# A helical minibinder on a zinc finger array

The target is a primate zinc finger protein 100-like sequence, a chain of repeated fingers that may be only part of the protein. The site runs across neighbouring fingers and is rich in lysine, arginine and histidine.

Target sequence: MIHTGEKPYKCEECGKAFHSRSHLTQHTMIHTGEKPYKCAECGKAFNSRSHLTKHTVIHTGEKPYKCEECGKAFHMRSCLTRHTMTHAGEKPYKCEECGKAFHIHSHVTRHRMMHTGEKPYKCEECGKAFHIRSRLTRHTMIHTGEKPYKCAECGKAFNSRSYLTKHTVIHTGEKPYKCEECGKAFHFGSNLSQHTMIHTGEKPYKCEECGKAFHICSRLTQHRMMHAGEKRYK

Starting binder: SLSEEQREIIMSIMDLLAEAENIMYNSDEMSKEILLKIEDLLDEAEEKAMYFDKNFPDDSDMTEILYMLIDDFYDFFDEVIRN

Predicted structure:
């Protein structure tokens, strides 16, 4: 039996197969037309419930992006952008080459780049090419990813203190956090805590419609999408 | 009302973003190889959005929705890289 590449969840409308029910659910939104999941705080739309749920949690922090027109503040630049689009019906940024219009300056800038088709910013290490310098800058951080934290025992380098700390535990040979139920051992207490939730059966996120329970909020959110799309899923 | 081709392109973008999301949630360690895989998925989604932009000039609203979704993932990915 094939256990890689298996895609048991098939779209009844087009036949495309997916590895998970959640991927199938996200896919079926295309057949229904756009019915995006919207943030109650900022109105930003998402094509998946899990993205909306994760996005909503971010609203508990700082709101550095402020609308110049009404003063409303947002956690993310894209939330401010979507909000700003509600003030302006016009699309003030127009491509001089084809006339296509956009609400947002960065969108017309990206659009202009597709006319050129060129990727002038190339990584010298792997040859990957980018349209925008900031994409190359981000990419080079992955390659050169400043690794100033070196293990004194083996010389292996890391890009953060926390990764070095996690690595050095391996040299002790100890997995001091042991599950009392099954004997599985872990380097860190957080890994043990996450593991033990499987044994306790704690599933605090319960579906109101069918009673099925989940360990994490994003799984419940994905499951609820199945109920919302039930007539389209068949 | 989206055409069949428009639906396939949008679906492909959503699949790429969903796979990137799954890797971020299911990975215990953000190795160089995993970060490059996430980047490749996001870059491919952006290429497809730019293809949509070029080939469906009357759908600028959908184009902007696609760009906003992709920008959110890049912003989240920037947070992952910094840690």
């Amino acid at each position: 039996m094939i256990h890689t590449g298996e895609k048991p969840y098939k779209c009844e409308e087009c036949g495309k197969a997916f590895h998970s029910r959640s991927h199938l659910t996200q896919h079926t939104m295309i057949h229904t037309g756009e019915k995006p999941y919207k943030c109650a705080e900022c109105g930003k739309a998402f094509n998946s419930r899990s993205h909306l749920t994760k996005h909503t949690v971010i609203h508990t922090g700082e709101k550095p992006y402020k609308c110049e027109e009404c003063g409303k503040a947002f956690h993310m630049r894209s939330c401010l952008t979507r909000h700003t689009m509600t003030h302006a019906g016009e699309k003030p940024y127009k491509c001089e080459e084809c006339g296509k219009a956009f609400h947002i300056h960065s969108h017309v800038t990206r659009h202009r780049m597709m006319h050129t088709g060129e990727k002038p910013y190339k990584c010298e290490e792997c040859g990957k090419a980018f349209h925008i310098r900031s994409r190359l800058t981000r990419h080079t951080m992955i390659h050169t990813g400043e690794k100033p934290y070196k293990c004194a025992e083996c010389g292996k380098a890391f890009n953060s203190r926390s990764y070095l700390t996690k690595h050095t535990v391996i040299h002790t040979g100890e997995k001091p956090y042991k599950c009392e139920e099954c004997g599985k051992a872990f380097h860190f207490g957080s890994n043990l805590s996450q593991h033990t939730m499987i044994h306790t059966g704690e599933k605090p996120y319960k579906c109101e419609e069918c009673g099925k329970a989940f360990h994490i909020c994003s799984r419940l959110t994905q499951h609820r999408m199945m109920h919302a799309g039930e007539k389209r899923y068949k | 009302s989206l055409s069949e081709e428009q639906r396939e392109i949008i679906m492909s973008i959503m699949d790429l973003l969903a796979e990137a999301e799954n890797i971020m949630y299911n990975s215990d360690e953000m190795s160089k190889e995993i970060l490059l895989k996430i980047e490749d998925l996001l870059d491919e989604a952006e290429e497809k959005a730019m293809y949509f932009d070029k080939n469906f000039p009357d759908d600028s609203d959908m184009t902007e929705i696609l760009y906003m979704l992709i920008d959110d993932f890049y912003d989240f990915f920037d947070e992952v890289i910094r840690n």

The binder has 83 residues in three helices, and initially meets the target mainly through the second and third. All structures and binding effects here are inferred by computation, not observed. Mutated positions always belong to the binder.

## E to A at position 46, F to L at 73, F to K at 76

The binder's E46, in helix 2, forms salt bridges with target R110 and R135, while both phenylalanines, in helix 3, lack steady target contacts. With these mutations, predicted affinity stays about level, and the starting design is retained. The pose shifts, A46 grazes target R135, and K76 meets target M76. The bridges may be dispensable, or their loss offset.

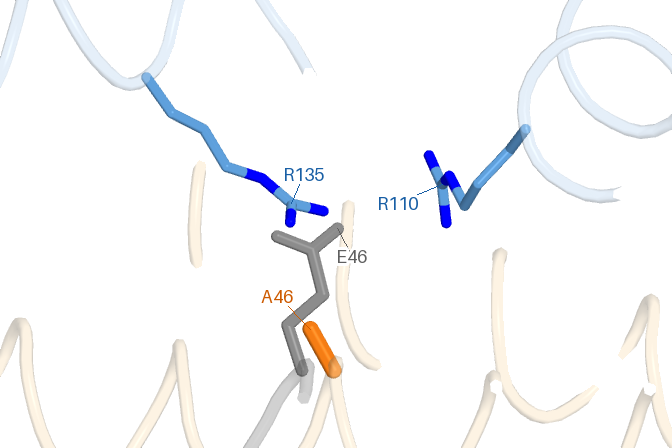
E to A at position 46 beside target R110 and R135, with the old side chain gray, the new one orange and target residues blue. In every panel, a dashed line is a polar contact in that particular model; some don't hold up in repeat predictions, and the text doesn't count them.

## Y to E at position 25, R to A at 82, N to Q at 83

Of these residues only the terminal N83 holds the target, through a backbone hydrogen bond to S160. Think of this variant as a predicted upgrade to binding; it becomes the working design. In a shifted pose, Q83 loses that bond and A82 rests against target Y163. Removing an arginine and adding an acid may suit the basic target, though no mutation is isolated.

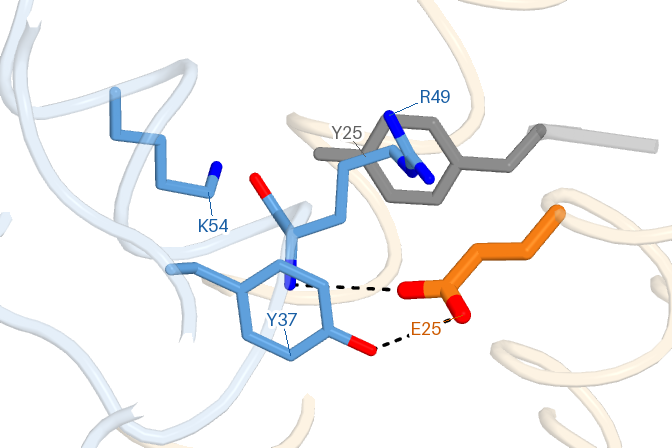
Y to E at position 25, with target Y37, R49 and K54.

## D to T at position 61, E to D at 64, E to P at 79

In helix 3, D61 pairs with target K91, E64 hydrogen-bonds to target H103 and H107, and E79 lies against target Y163. Following these mutations, modelled binding is reduced, and they are dropped. No reliable pose emerges, so the cause is uncertain, but the shorter D64 may not reach both histidines.

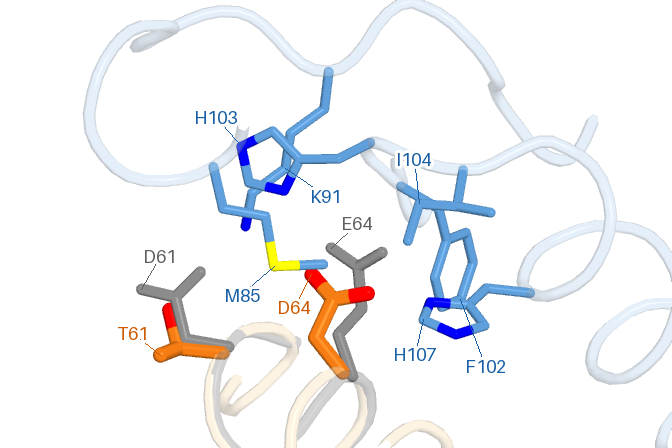
E to D at position 64 and D to T at 61, with target K91, H103 and H107.

## A to W at position 18, L to R at 35, E to H at 79

The binder's A18 brushes target Q26, L35 packs against target I142, and E79 against target Y163. The computed outcome for engagement is a loss, so the working design stands. The pose moves, and both H79 and A82 are out of contact with target Y163. R35 still reaches I142 but sits near target K147, where like charges may repel.

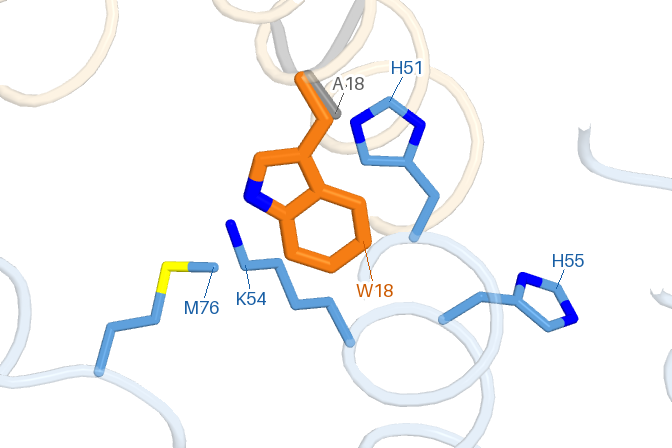
A to W at position 18, with target H51, K54 and H55.

## E to K at position 25, E to N at 64, D to E at 71

The binder's E25 has no steady partner, E64 bonds to target H103 and H107, and D71 bridges target R110 and R135. When these mutations are introduced, the predicted complex is weaker, and they are discarded. E71 adds a bridge to target R77, but N64 loses H107 and bonds only to the backbone of H103. Position 64 may need glutamate's reach.

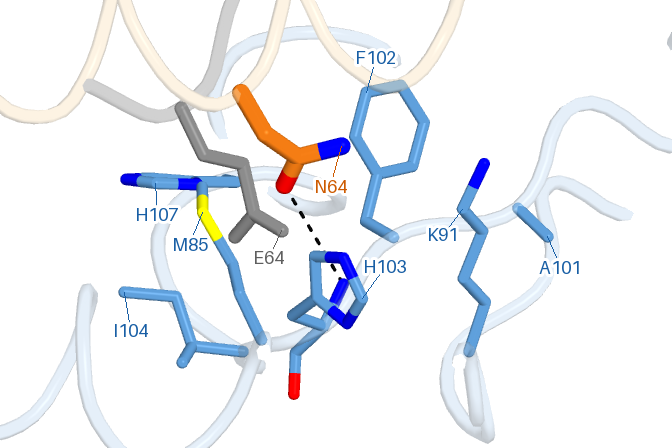
E to N at position 64, with target F102, H103 and H107.

## Y to E at position 67

The binder's Y67, in helix 3, lies against target H107 and R110. Carrying glutamate there, the modelled complex appears far less stable than with the working design, which stays. No dependable pose is found. The ring probably supplies packing that an acid cannot replace, even beside an arginine.

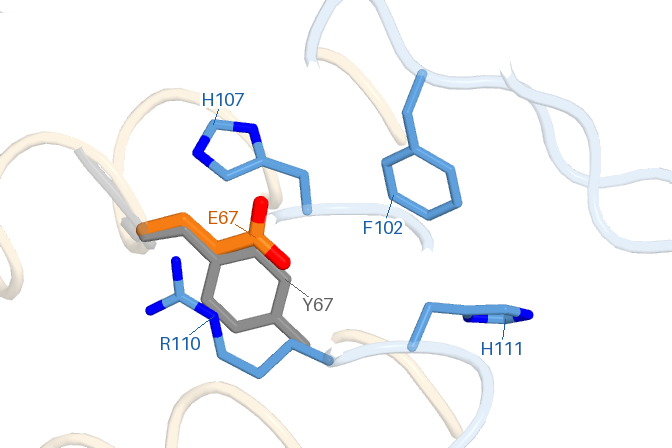
Y to E at position 67, with target H107 and R110.

## D to F at position 71, D to K at 78, E to I at 79

Along helix 3, D71 bridges target R110 and R135, D78 grazes target R138, and E79 touches target Y163. With this set, predicted affinity falls, and the variant is set aside. F71 packs among target R77, S106, H107 and R110 without the bridges, while K78 and I79 make only glancing contact. Removing three acids probably suits this basic surface poorly.

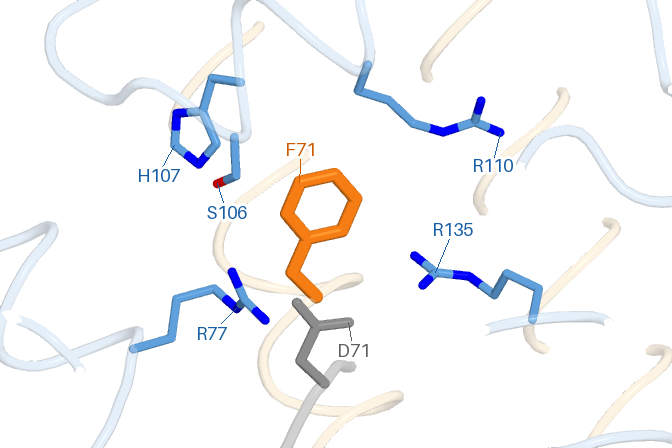
D to F at position 71, with target R77, R110 and R135.

## E to I at position 19

The binder's E19, in helix 1, has no lasting target contact. Think of isoleucine here as roughly neutral for predicted binding; it is not adopted. I19 touches target H23, a contact that seems too peripheral to matter.

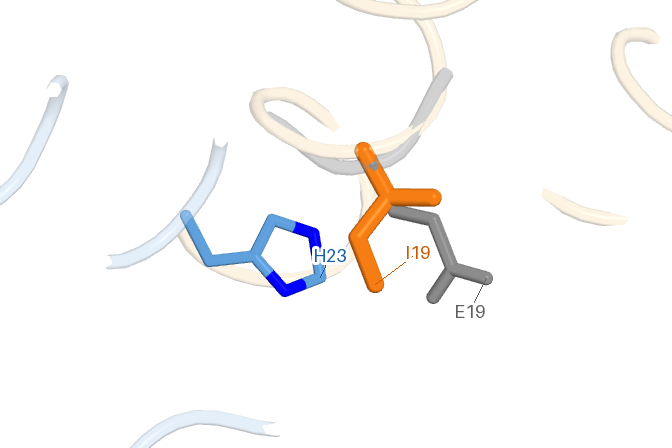
E to I at position 19, with target H23.

## N to Y at position 22, D to T at 53, Y to Q at 74

The binder's N22 has no steady partner, D53 forms a salt bridge with target K100 and a hydrogen bond with target H111, and Y74 packs against target R135 and R138. Following these mutations, computed binding is sharply reduced, and none is kept. The pose is unresolved; losing the charge at 53, the ring at 74, or both could be responsible.

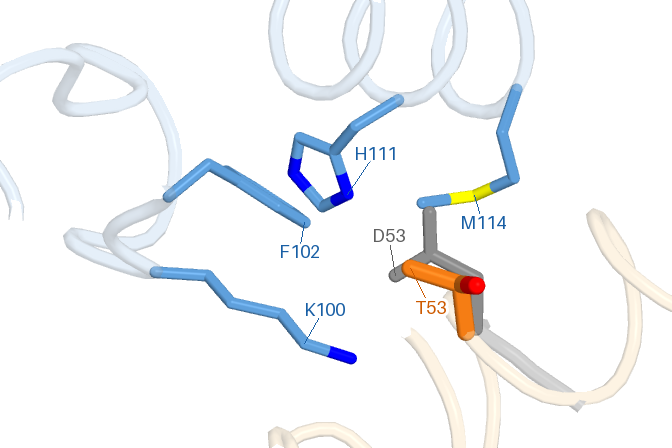
D to T at position 53, with target K100 and H111.

## M to A at position 68

The binder's M68, midway along helix 3, only skims target T81 and H107. The predicted outcome of this mutation is a large improvement, and the variant becomes the working design. The pose shifts and A68 nestles against target R77, S78 and T81, while the binder's D61 gains target M85 and its D72 gains target R77. Methionine's bulk probably holds the helix away from a surface that alanine lets it approach.

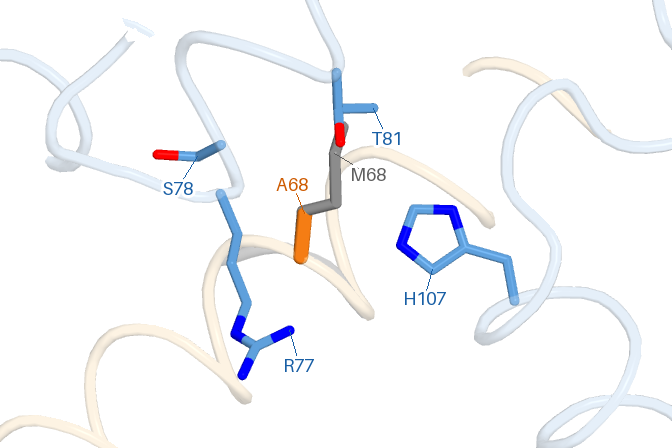
M to A at position 68, with target R77, S78 and T81.

## E to F at position 39, E to H at 47, E to P at 64

The binder's E39 pairs with target K128 and H139, E47 with target K119 and H131, and E64 with target H103 and H107. When all three are replaced, the modelled complex is much weaker, and the variant is dropped. In an altered pose, F39 and P64 offer only packing, and H47 has no steady partner. The lost polar bonds are a likely cause, and proline may also distort helix 3.

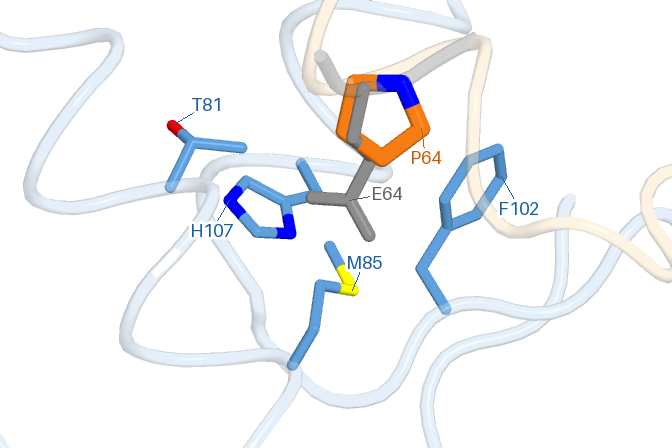
E to P at position 64, with target M85, F102 and H107.

## L to Y at position 2, E to Q at 39, D to E at 53

The binder's L2 makes no steady contact, while E39 and D53 bridge target K128 and K100 respectively. Carrying these mutations, the predicted complex appears far less stable, so the working design remains. No pose can be trusted. Although two of the changes look conservative, charge at 39 or length at 53 may matter.

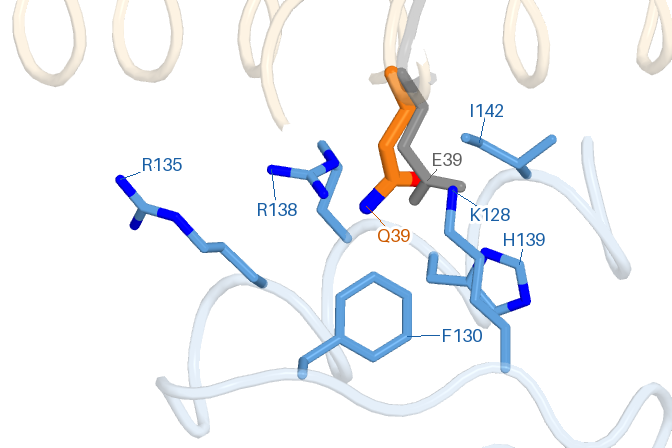
E to Q at position 39, with target K128, H139 and I142.

## E to L at position 21, Y to F at 74, E to P at 79

The binder's E21 lacks a steady partner, Y74 lies against target R135 and R138, and E79 touches target Y163 and bridges target K166. With these mutations, predicted affinity rises, giving a new working design. F74 keeps both arginines and adds a backbone hydrogen bond to R138, while P79 keeps Y163. As the pose shifts, L21 meets target S190, and the binder's L2 and R7 reach target E202, P204 and K206. This wider footprint may explain the gain, which belongs to the set as a whole.

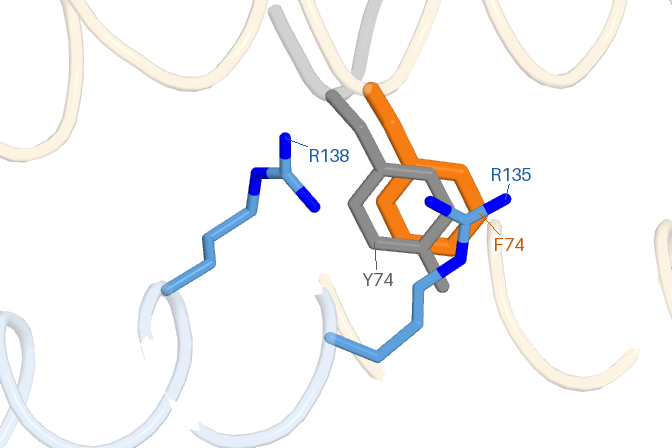
Y to F at position 74, with target R135 and R138.

## R to Y at position 7, L to E at 21, F to Y at 76

The binder's R7 bonds to the backbone of target K203, L21 touches target S190, and F76 packs among target M76, G189, S190 and S193. Think of this variant as a major downgrade to modelled binding; it is not kept. The pose changes, no new residue holds a steady contact, and the binder's I10 and M11 leave target P204. Helix 1 appears to lose its hold.

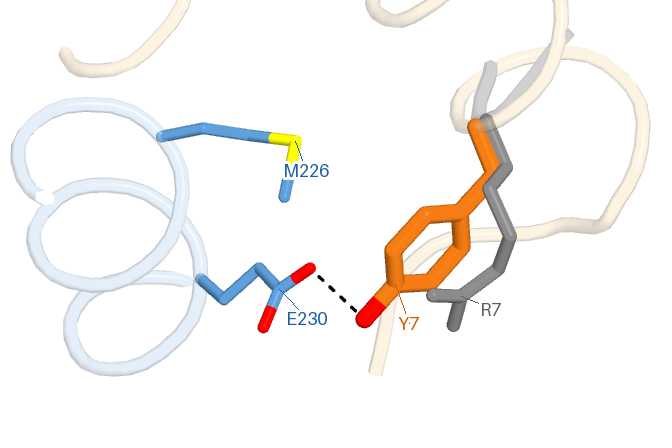
R to Y at position 7, with target M226 and E230.

## L to R at position 36

The binder's L36, in helix 2, packs against target I142. Following this mutation, predicted binding is reduced, and leucine stays. R36 hardly reaches I142, probably because a long, charged side chain is a poor partner for a nonpolar one.

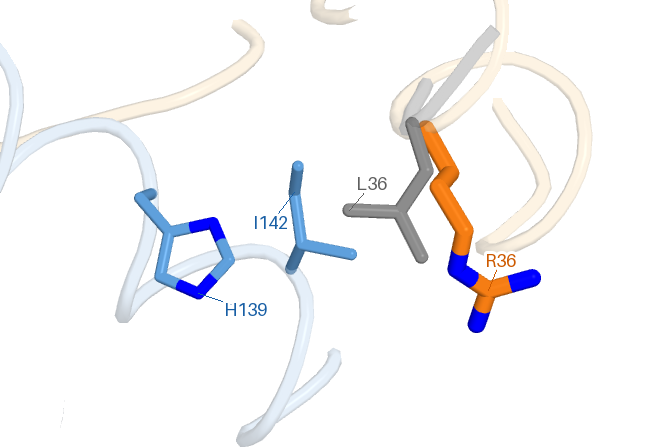
L to R at position 36, with target H139 and I142.

## D to E at position 72, F to L at 77, A to G at 82

The binder's D72 hydrogen-bonds to target R77, S78 and S193, F77 packs against target I142, and A82 meets target N159 and Y163. The computed outcome is a large loss, and the mutations are discarded. In a shifted pose, E72 keeps a bond only to S78, L77 leaves I142, and G82 has no steady contact. Helix 3 seems to depend on closely matched side-chain sizes.

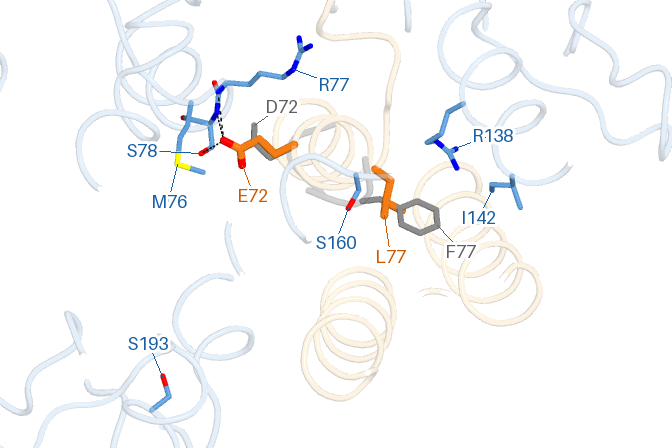
D to E at position 72 and F to L at 77, with target S78, I142 and S193.

## L to F at position 36, E to Q at 46, D to E at 75

The binder's L36 touches target I142, E46 bridges target R110 and R135, and D75 bonds to target Y65 and R77. When these mutations are introduced, the predicted complex is weaker, so they are dropped. F36 spreads onto target H139 and H143, Q46 trades salt bridges for hydrogen bonds, and E75 only brushes its partners. The added packing may not repay the weakened polar contacts.

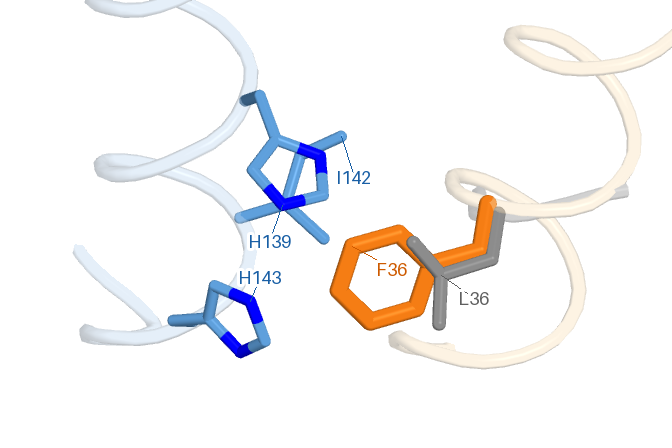
L to F at position 36, with target H139, I142 and H143.

## What the target asks of a binder

The best design carries E25, A82 and Q83, then A68, then L21, F74 and P79. It is predicted to bind far better than the start, with a confidently modelled interface.

Final binder: SLSEEQREIIMSIMDLLAEALNIMENSDEMSKEILLKIEDLLDEAEEKAMYFDKNFPDDSDMTEILYALIDDFFDFFDPVIAQ

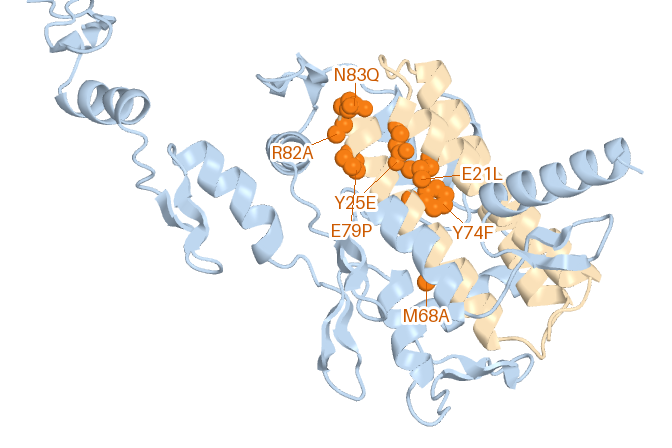
The final complex, with the target pale blue, the binder pale orange and side chains that differ from the start as orange spheres.

The predictions favor acids facing the target's basic residues and histidines: the binder's E39, D53, E64 and D71, with D72 bonding to target serines. They favor nonpolar L35, L36 and F77 against target I142, and rings at binder positions 67 and 74 against target arginines. The binder's R7, L21 and F76 extend the interface to a further finger. Most of these preferences come from combined mutations and are tentative.

The clearest lessons come from single mutations: the predictions favor a small side chain at 68, tyrosine over glutamate at 67, and leucine over arginine at 36. They also argue against adding positive charge near target I142, and against assuming that aspartate and glutamate are interchangeable at this interface.